# Reading an antibody interface on a YopX domain protein

The binder, an antibody Fv, covers a patch of strands and loops on a YopX protein domain-containing protein from Bacteroidota. This surface mixes acidic and basic side chains with aromatic and aliphatic ones.

Target sequence: MTPRFKVDFNEWLEDDIVLFSQSDVRKDVYGNEHFLTEGLRIEICEIDYDEAGNRDDLWASGYVTVCNIPNFAYVKWCCKIDNKEVKHIGKAAY

Starting binder: VH: QVQLQQSGPRLVRPSQTLSLTCAISGDSIDSPLIYWSWIRQSPSRGLEWLGRTGLFLYRTDDYAVSVKSRITVNPDTSRNQFTLQLNSVTPEDTALYYCARDVNSAVQQEKYLDYWGQGTLVTVSS VL: QSALTQPASVSGSPGQSITISCTGTSSDVDYLDYVSWYQQHPDKAPKVLLYEVSKRPSGVSSRFSGSKSGNTASLTISGLQAEDQADYHCSSYLSTHRLVFGGGTKLTVL

Predicted starting complex, target first:
Amino acid sequence: MTPRFKVDFNEWLEDDIVLFSQSDVRKDVYGNEHFLTEGLRIEICEIDYDEAGNRDDLWASGYVTVCNIPNFAYVKWCCKIDNKEVKHIGKAAY
Amino acid sequence: QVQLQQSGPRLVRPSQTLSLTCAISGDSIDSPLIYWSWIRQSPSRGLEWLGRTGLFLYRTDDYAVSVKSRITVNPDTSRNQFTLQLNSVTPEDTALYYCARDVNSAVQQEKYLDYWGQGTLVTVSS
Amino acid sequence: QSALTQPASVSGSPGQSITISCTGTSSDVDYLDYVSWYQQHPDKAPKVLLYEVSKRPSGVSSRFSGSKSGNTASLTISGLQAEDQADYHCSSYLSTHRLVFGGGTKLTVL
């Protein structure tokens, strides 16, 4: 099962890169720790709500890659998003 | 040290545009993972976030729903400042207005307003 | 309408500990992960005390601590001092586009 992690999609840079982690270990949305390596398949998400107040989170799939972005040298890992595509999912998808 | 210095008129007539400026020293408006917010405070509503600008502003909805149709927050990188414009004001817009530096980064696990301007009391009346 | 509810006032004596609550109106406790607390003295701008429930910025006294349980975040001030008399505001990022504040709590030091 592909691990899913919380991110901030406003930290979206250039084409299809989202800032992901300063360290080599991150907990997923279930609390499980994962060691990060180049090419690791992941899902990323962010809490959001629809007009009725129901969870309607943002979601993307992609892979972990080394960030080489000037001004963000303290961020080691980024997520490269598949097809530059972000979708909406509900809370039940957790 | 980061300092935010506010300027702008204290009295605005109904239906006109409220304009305030926040000048930044000790930091750059283009700083990564930093946003620049406007907040207002009134006895009836308390603190109310209005909107923000920043380097990562790819989304169109960085304004509070209550003012989204009337508000613009503009950066001015050449002067290292940002502005609030609130159109079609009414007496309900009378408040103490603050600008603030919005540290907003999930990757750093930091989301808070660390430096605030001095505040500008704006009265909307005829 | 604030999504975060605080008591209007609390009071305490010097040396005591007091707690100020911040309760969400939703059963979804995930949004309380980004709760922050601000102290505001009369005629001054708010100053951040805590972020992400319990983290203290540099320069903030360890007398200020935070926690959450269920749908309520709490600010605790230990060793209460006269200078702690102020308004206290909680806030949270409910989503990328929605920063909200509680109604504020006036702390009186008797």
């Amino acid at each position: 099962m592909t691990p899913r992690f919380k991110v901030d999609f406003n930290e979206w840079l250039e084409d299809d890169i989202v800032l992901f982690s300063q360290s080599d270990v991150r907990k997923d949305v279930y609390g499980n720790e994962h060691f990060l390596t180049e090419g690791l398949r992941i899902e990323i998400c962010e809490i959001d709500y629809d007009e009725a107040g129901n969870r309607d989170d943002l979601w993307a799939s992609g892979y972990v890659t080394v960030c080489n972005i000037p001004n963000f040298a303290y961020v080691k890992w980024c997520c490269k998003i598949d097809n530059k595509e972000v979708k909406h999912i509900g809370k039940a998808a957790y | 040290q980061v300092q935010l210095q506010q300027s702008g008129p204290r009295l605005v007539r109904p239906s006109q545009t409220l304009s305030l400026t926040c000048a930044i020293s000790g930091d750059s408006i283009d700083s990564p993972l930093i946003y620049w917010s406007w907040i207002r405070q009134s006895p009836s509503r308390g603190l109310e976030w209005l909107g923000r600008t920043g380097l990562f502003l790819y989304r169109t909805d960085d304004y509070a729903v209550s003012v989204k149709s009337r508000i613009t927050v503009n950066p001015d990188t050449s002067r290292n400042q940002f502005t609030l414009q609130l159109n079609s004001v009414t007496p309900e817009d009378t408040a103490l207005y603050y600008c603030a530096r919005d540290v907003n980064s999930a990757v750093q696990q930091e989301k808070y307003l660390d430096y605030w301007g001095q505040g500008t009391l704006v009265t909307v009346s005829s | 309408q604030s999504a975060l509810t605080q008591p209007a006032s609390v009071s305490g004596s010097p040396g005591q500990s007091i707690t100020i609550s911040c309760t969400g109106t939703s059963s979804d406790v995930d949004y309380l992960d980004y709760v922050s607390w601000y102290q505001q003295h009369p005629d001054k701008a708010p100053k951040v005390l805590l972020y992400e429930v319990s983290k203290r910025p540099s320069g903030v006294s360890s007398r200020f601590s935070g926690s959450k349980s269920g749908n309520t975040a709490s600010l605790t001030i230990s060793g209460l001092q006269a200078e702690d008399q102020a308004d206290y505001h909680c806030s949270s990022y409910l989503s990328t586009h929605r920063l909200v504040f509680g109604g504020g709590t006036k702390l009186t030091v008797l």

Binder residues are marked heavy or light, and all others belong to the target. Numbering is sequential along each chain and follows no antibody scheme. Every structure here is predicted, and the binding outcomes are computed from those structures rather than measured. Each candidate is made from, and compared with, the best design so far, called the incumbent.

## The heavy CDR-H3 and CDR-H2 loops

What does heavy V107N do in CDR-H3?

Result: Predicted binding is about the same, so the starting design remains the incumbent. Valine rests against E11, L19, F20, S21 and V75, and its backbone hydrogen-bonds to E11. Asparagine only grazes F20 and R26, and heavy S105 also loses its hydrogen bond to E11. The contacts do not explain why these losses cost so little.

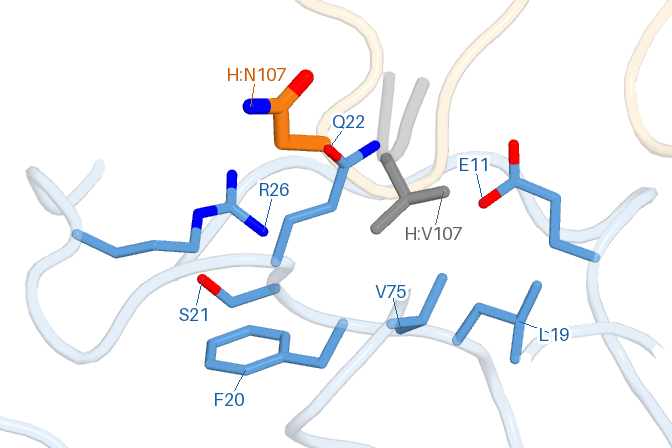
Heavy V107N is shown with E11, L19, F20, S21, R26 and V75, with the old side chain gray, the new one orange and target residues blue. The close-ups each come from a single predicted structure, whose polar contacts are dashed; the text goes by what most predictions agree on, which may be fewer bonds.

How do heavy F56L and heavy R59L fare together in CDR-H2?

Result: The pair is expected to bind about as well as the incumbent, which stays. Heavy position 56 gives up F72 and most of its contact with N10. Heavy position 59, previously only near N10 and L58, now meets F9 and forms a backbone hydrogen bond to N10. Loss and gain may cancel.

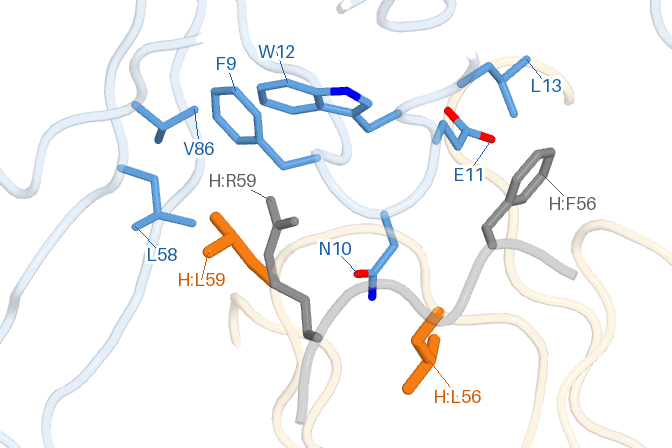
Heavy F56L and R59L appear with target residues including F9, N10 and L58.

## The light CDR-L3 and CDR-L1 loops

What follows from light L94P in CDR-L3?

Result: This mutation is predicted to strengthen binding, and the candidate becomes the incumbent. Both leucine and proline merely brush I47 and Y49. The differences lie elsewhere: heavy R52 gains a salt bridge with D8, heavy P32 reaches Y74 and heavy T60 reaches N10, while heavy L33 leaves E11 and F72. The benefit may be indirect, through how the loops sit.

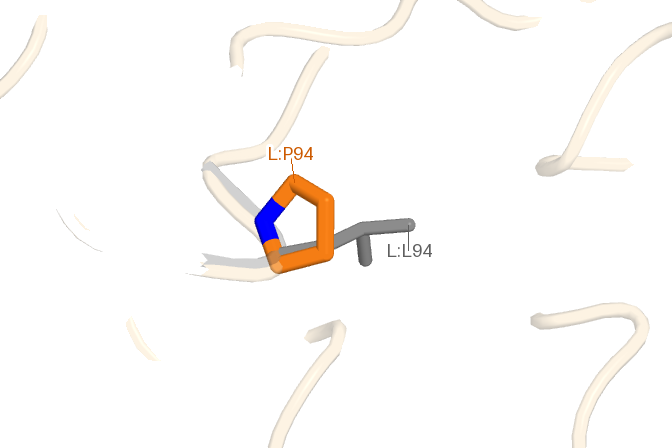
Light L94P is shown with the old binder laid onto the new pose and no target residue close enough to draw.

How does light D33K in CDR-L1 compare?

Result: The candidate is expected to be a weaker binder and is set aside. Aspartate forms a salt bridge with K6, whereas lysine finds no lasting partner, and the pose shifts. Putting a positive charge near K6 probably replaces attraction with repulsion.

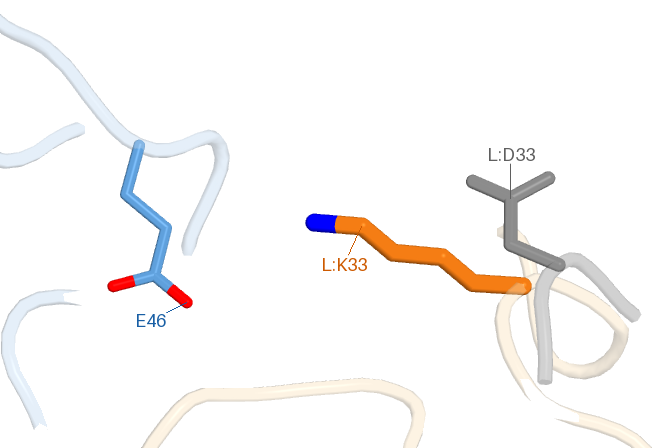
Light D33K is shown near E46, with the old binder laid onto the new pose.

## The CDR3 loops and neighbouring CDR-H2

What happens with heavy V107Y?

Result: Tyrosine is predicted to weaken binding, so valine stays. Both touch L19, F20, S21, Q22 and V75, but the candidate loses the bridge from heavy R52 to D8 and the contact of heavy L33 with Y74. The larger ring may fit only by disturbing its neighbours.

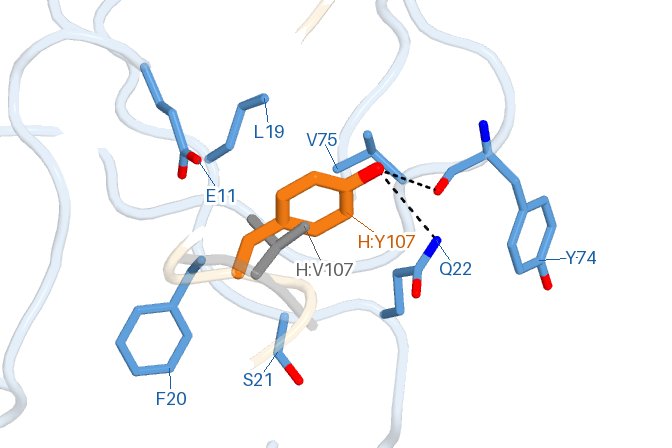
Heavy V107Y is drawn among L19, F20, S21, Q22 and V75.

What is the effect of light P94V?

Result: Modelled binding is essentially unchanged, and proline is kept. Valine skims I47 and Y49 just as proline does, although light S95 loses contact with I47. The earlier gain at this position therefore seems not to require proline's ring.

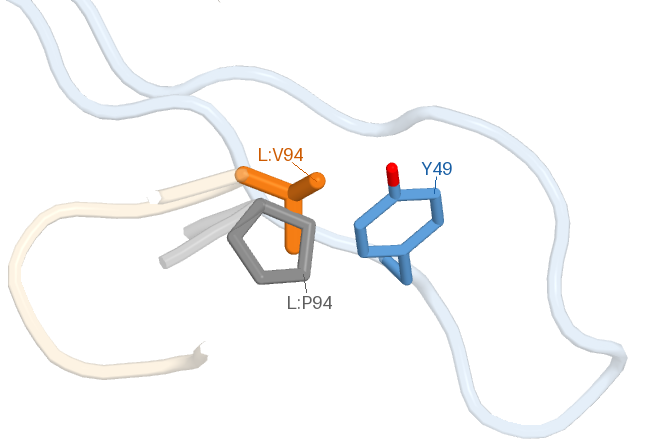
Light P94V is shown beside Y49.

How does the combination of heavy L57W and heavy V107Q perform?

Result: A weaker binder is expected, and the incumbent holds. Tryptophan keeps leucine's contacts with L13 and F72 and adds E11. Glutamine retains F20, S21 and V75 but lets go of L19 and Q22, while heavy Y58 separates from W12. A polar amide may suit this patch poorly, but asparagine was tolerated in the starting design, and neither mutation is tested alone.

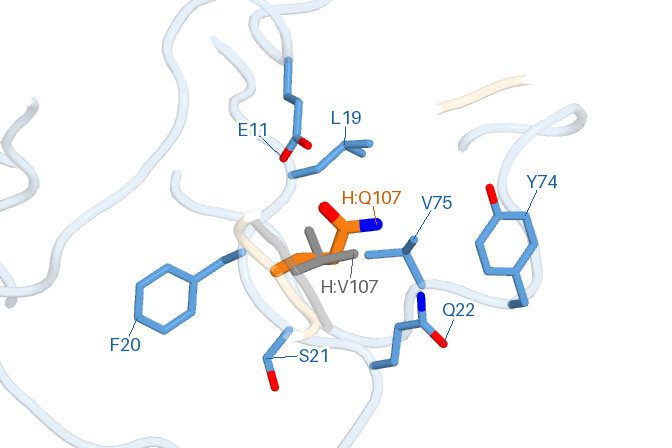
Heavy V107Q is drawn with L19, F20, S21, Q22 and V75.

What does light T96I change in CDR-L3?

Result: It is predicted to weaken binding and is not kept. Threonine lies against D8 and hydrogen-bonds to E46. Isoleucine touches both acids but has no hydroxyl to offer, so the likely cost is a nonpolar group beside a carboxylate that has lost its partner.

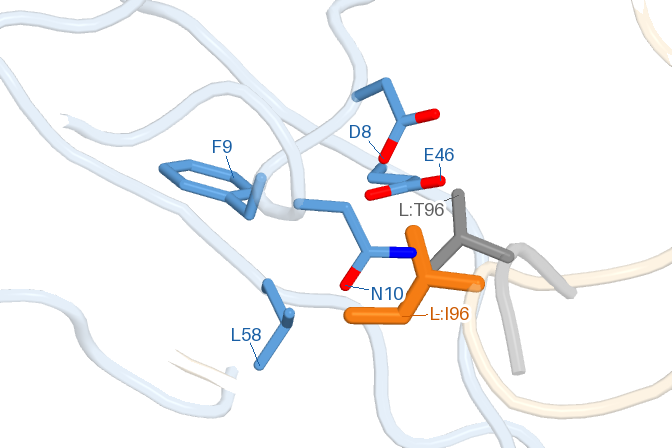
Light T96I is shown with D8, N10 and E46, with the old binder laid onto the new pose.

## Across the heavy-chain face

Where does heavy L33I in CDR-H1 leave the design?

Result: This candidate is expected to be a weaker binder, so leucine remains. Leucine contacts Y74 and V75, while isoleucine reaches only Y74. Branching closer to the backbone may leave the side chain less able to fill the space by V75.

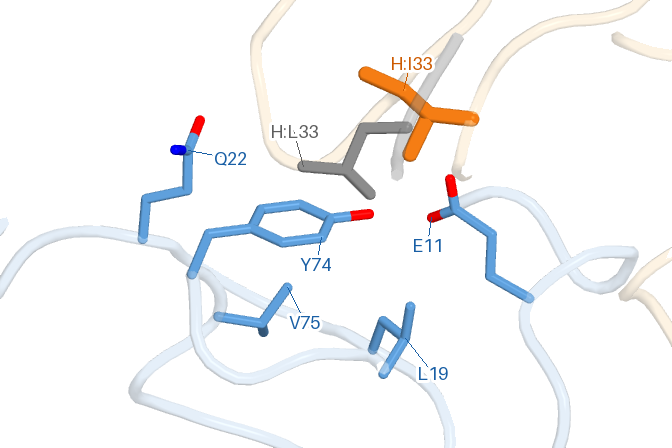
Heavy L33I is shown with E11, L19, Q22, Y74 and V75.

What comes of pairing heavy P32I with heavy A106Y?

Result: Together they are predicted to strengthen binding, and both enter the incumbent. Isoleucine keeps proline's contacts with F72 and Y74. At heavy position 106, alanine touches V7 and D8 and makes backbone hydrogen bonds to E11 and R26; tyrosine instead lies against K6 and V7. Heavy V107 also gains a backbone-to-backbone hydrogen bond with Q22.

CDR-H3 may be better seated, though the credit cannot be divided between the mutations. The bridge from heavy R52 to D8 disappears here too, so its loss alone is a poor explanation for earlier setbacks.

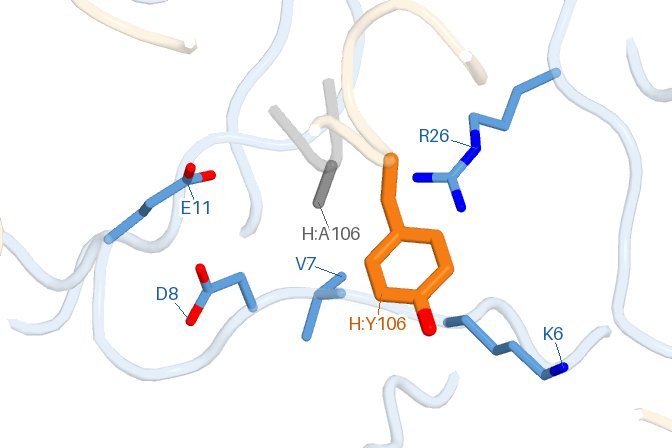
Heavy A106Y appears with K6, V7, D8, E11 and R26.

How does heavy L55Y fare in CDR-H2?

Result: Weaker binding is predicted, and the mutation is dropped. Leucine leans on F72, whereas tyrosine makes no consistent contact with the target. Farther away, light D28 loses its salt bridge with K91. The ring may not fit the space that leucine occupies.

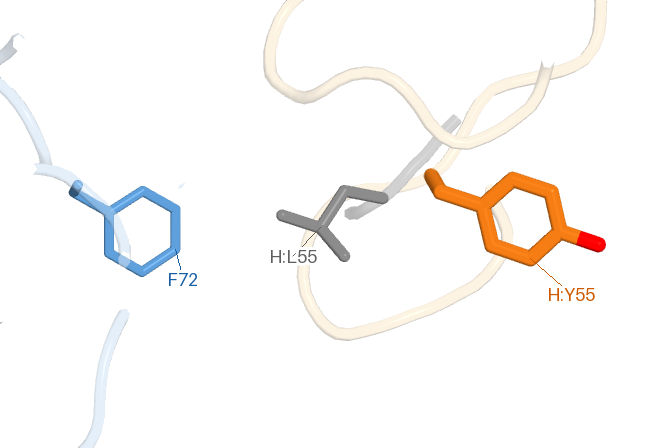
Heavy L55Y is shown beside F72.

What does heavy Q108L do in CDR-H3?

Result: The candidate is expected to be a stronger binder and takes over as incumbent. Glutamine hardly reaches Q22, but leucine settles against it, plausibly using the nonpolar stretch of that polar side chain. Elsewhere, light S95 regains I47 and light D30 loses a hydrogen bond to Y94.

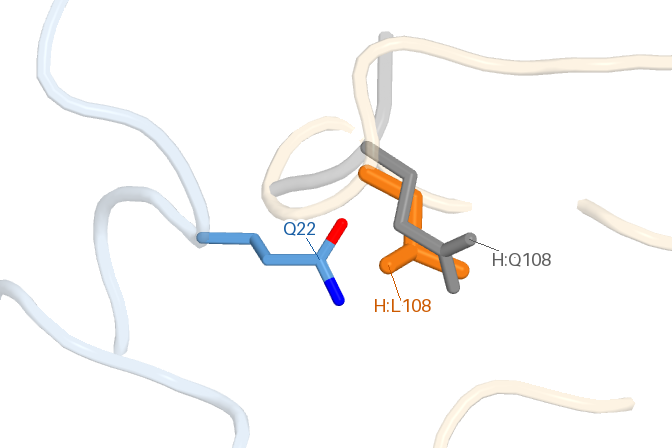
Heavy Q108L is shown beside Q22.

How does heavy L33F compare with the incumbent?

Result: Phenylalanine is predicted to strengthen binding and is carried forward. In this background leucine only grazes E11, L19, Y74 and V75, and the ring makes close contact with all of them. Read alongside the isoleucine candidate, this suggests that reach and shape matter here beyond hydrophobicity alone.

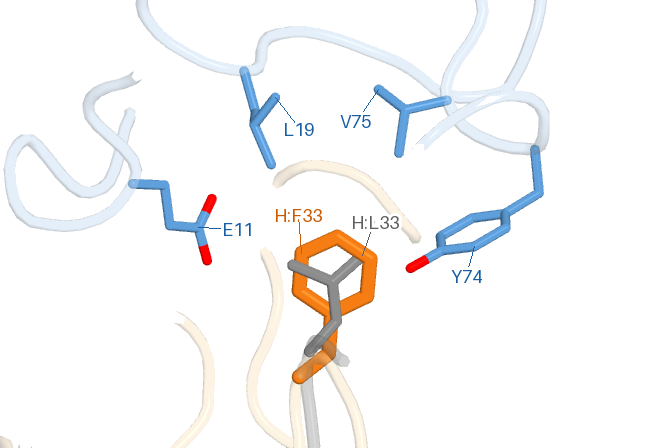
Heavy L33F is drawn among E11, L19, Y74 and V75.

## Light CDR-L1 and heavy CDR-H3

What follows from light V29F?

Result: Expected binding stays level, and the incumbent keeps valine. Valine touches target Y94, while phenylalanine has no stable contact. Heavy Y58 gains a hydrogen bond to the backbone of N10, which may compensate, or the Y94 contact may simply matter little.

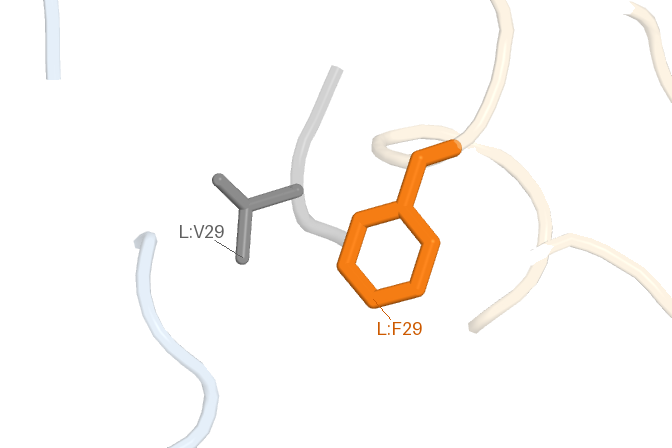
Light V29F is shown with the old binder laid onto the new pose and no target residue near enough to draw.

What is the effect of heavy Y106K?

Result: The candidate is expected to be a far weaker binder, so tyrosine stays. Lysine still touches K6 and V7, and adds D8 and a backbone hydrogen bond to E11. However, heavy V107 loses its contact and backbone hydrogen bond with Q22, and heavy F33 leaves V75. The loop seems to slip back toward its arrangement with alanine, and a positive charge beside K6 may add to the cost.

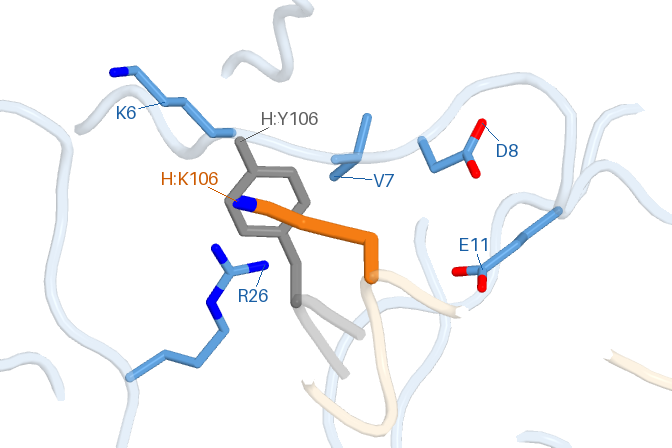
Heavy Y106K appears with K6, V7, D8, E11 and R26.

## The whole interface

The best design overall carries light L94P with heavy P32I, L33F, A106Y and Q108L. It is expected to be a far stronger binder than the start, and its interface is predicted with confidence.

Final binder: VH: QVQLQQSGPRLVRPSQTLSLTCAISGDSIDSIFIYWSWIRQSPSRGLEWLGRTGLFLYRTDDYAVSVKSRITVNPDTSRNQFTLQLNSVTPEDTALYYCARDVNSYVLQEKYLDYWGQGTLVTVSS VL: QSALTQPASVSGSPGQSITISCTGTSSDVDYLDYVSWYQQHPDKAPKVLLYEVSKRPSGVSSRFSGSKSGNTASLTISGLQAEDQADYHCSSYPSTHRLVFGGGTKLTVL

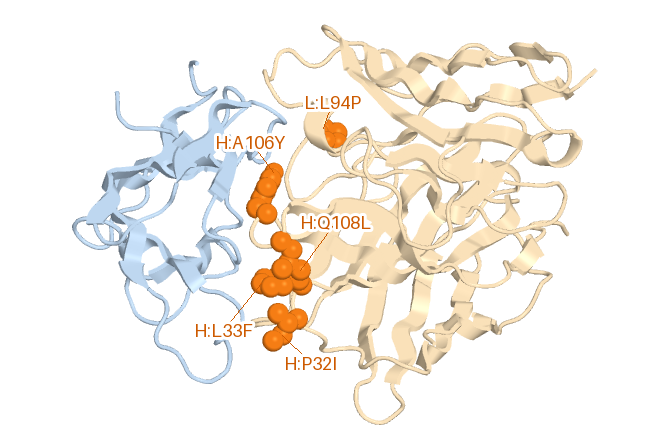
The whole final complex shows the target in pale blue, the binder in pale orange and the side chains that differ from the start as orange spheres.

On the heavy chain, the predictions favor nonpolar side chains of suitable shape. Heavy F33 fills the space by L19, Y74 and V75, while heavy I32, F56 and L57 gather around F72. In CDR-H3, they favor tyrosine at heavy 106 against K6 and V7, compact valine at heavy 107 along L19 to Q22, and leucine at heavy 108 against Q22.

On the light chain, they favor polar complementarity: acidic CDR-L1 residues facing K6 and R55, and a hydroxyl at light 96 for E46. Proline or valine suits light 94.

The predictions argue against lysine at light 33 and especially heavy 106, tyrosine at heavy 55 or 107, and isoleucine at heavy 33 or light 96.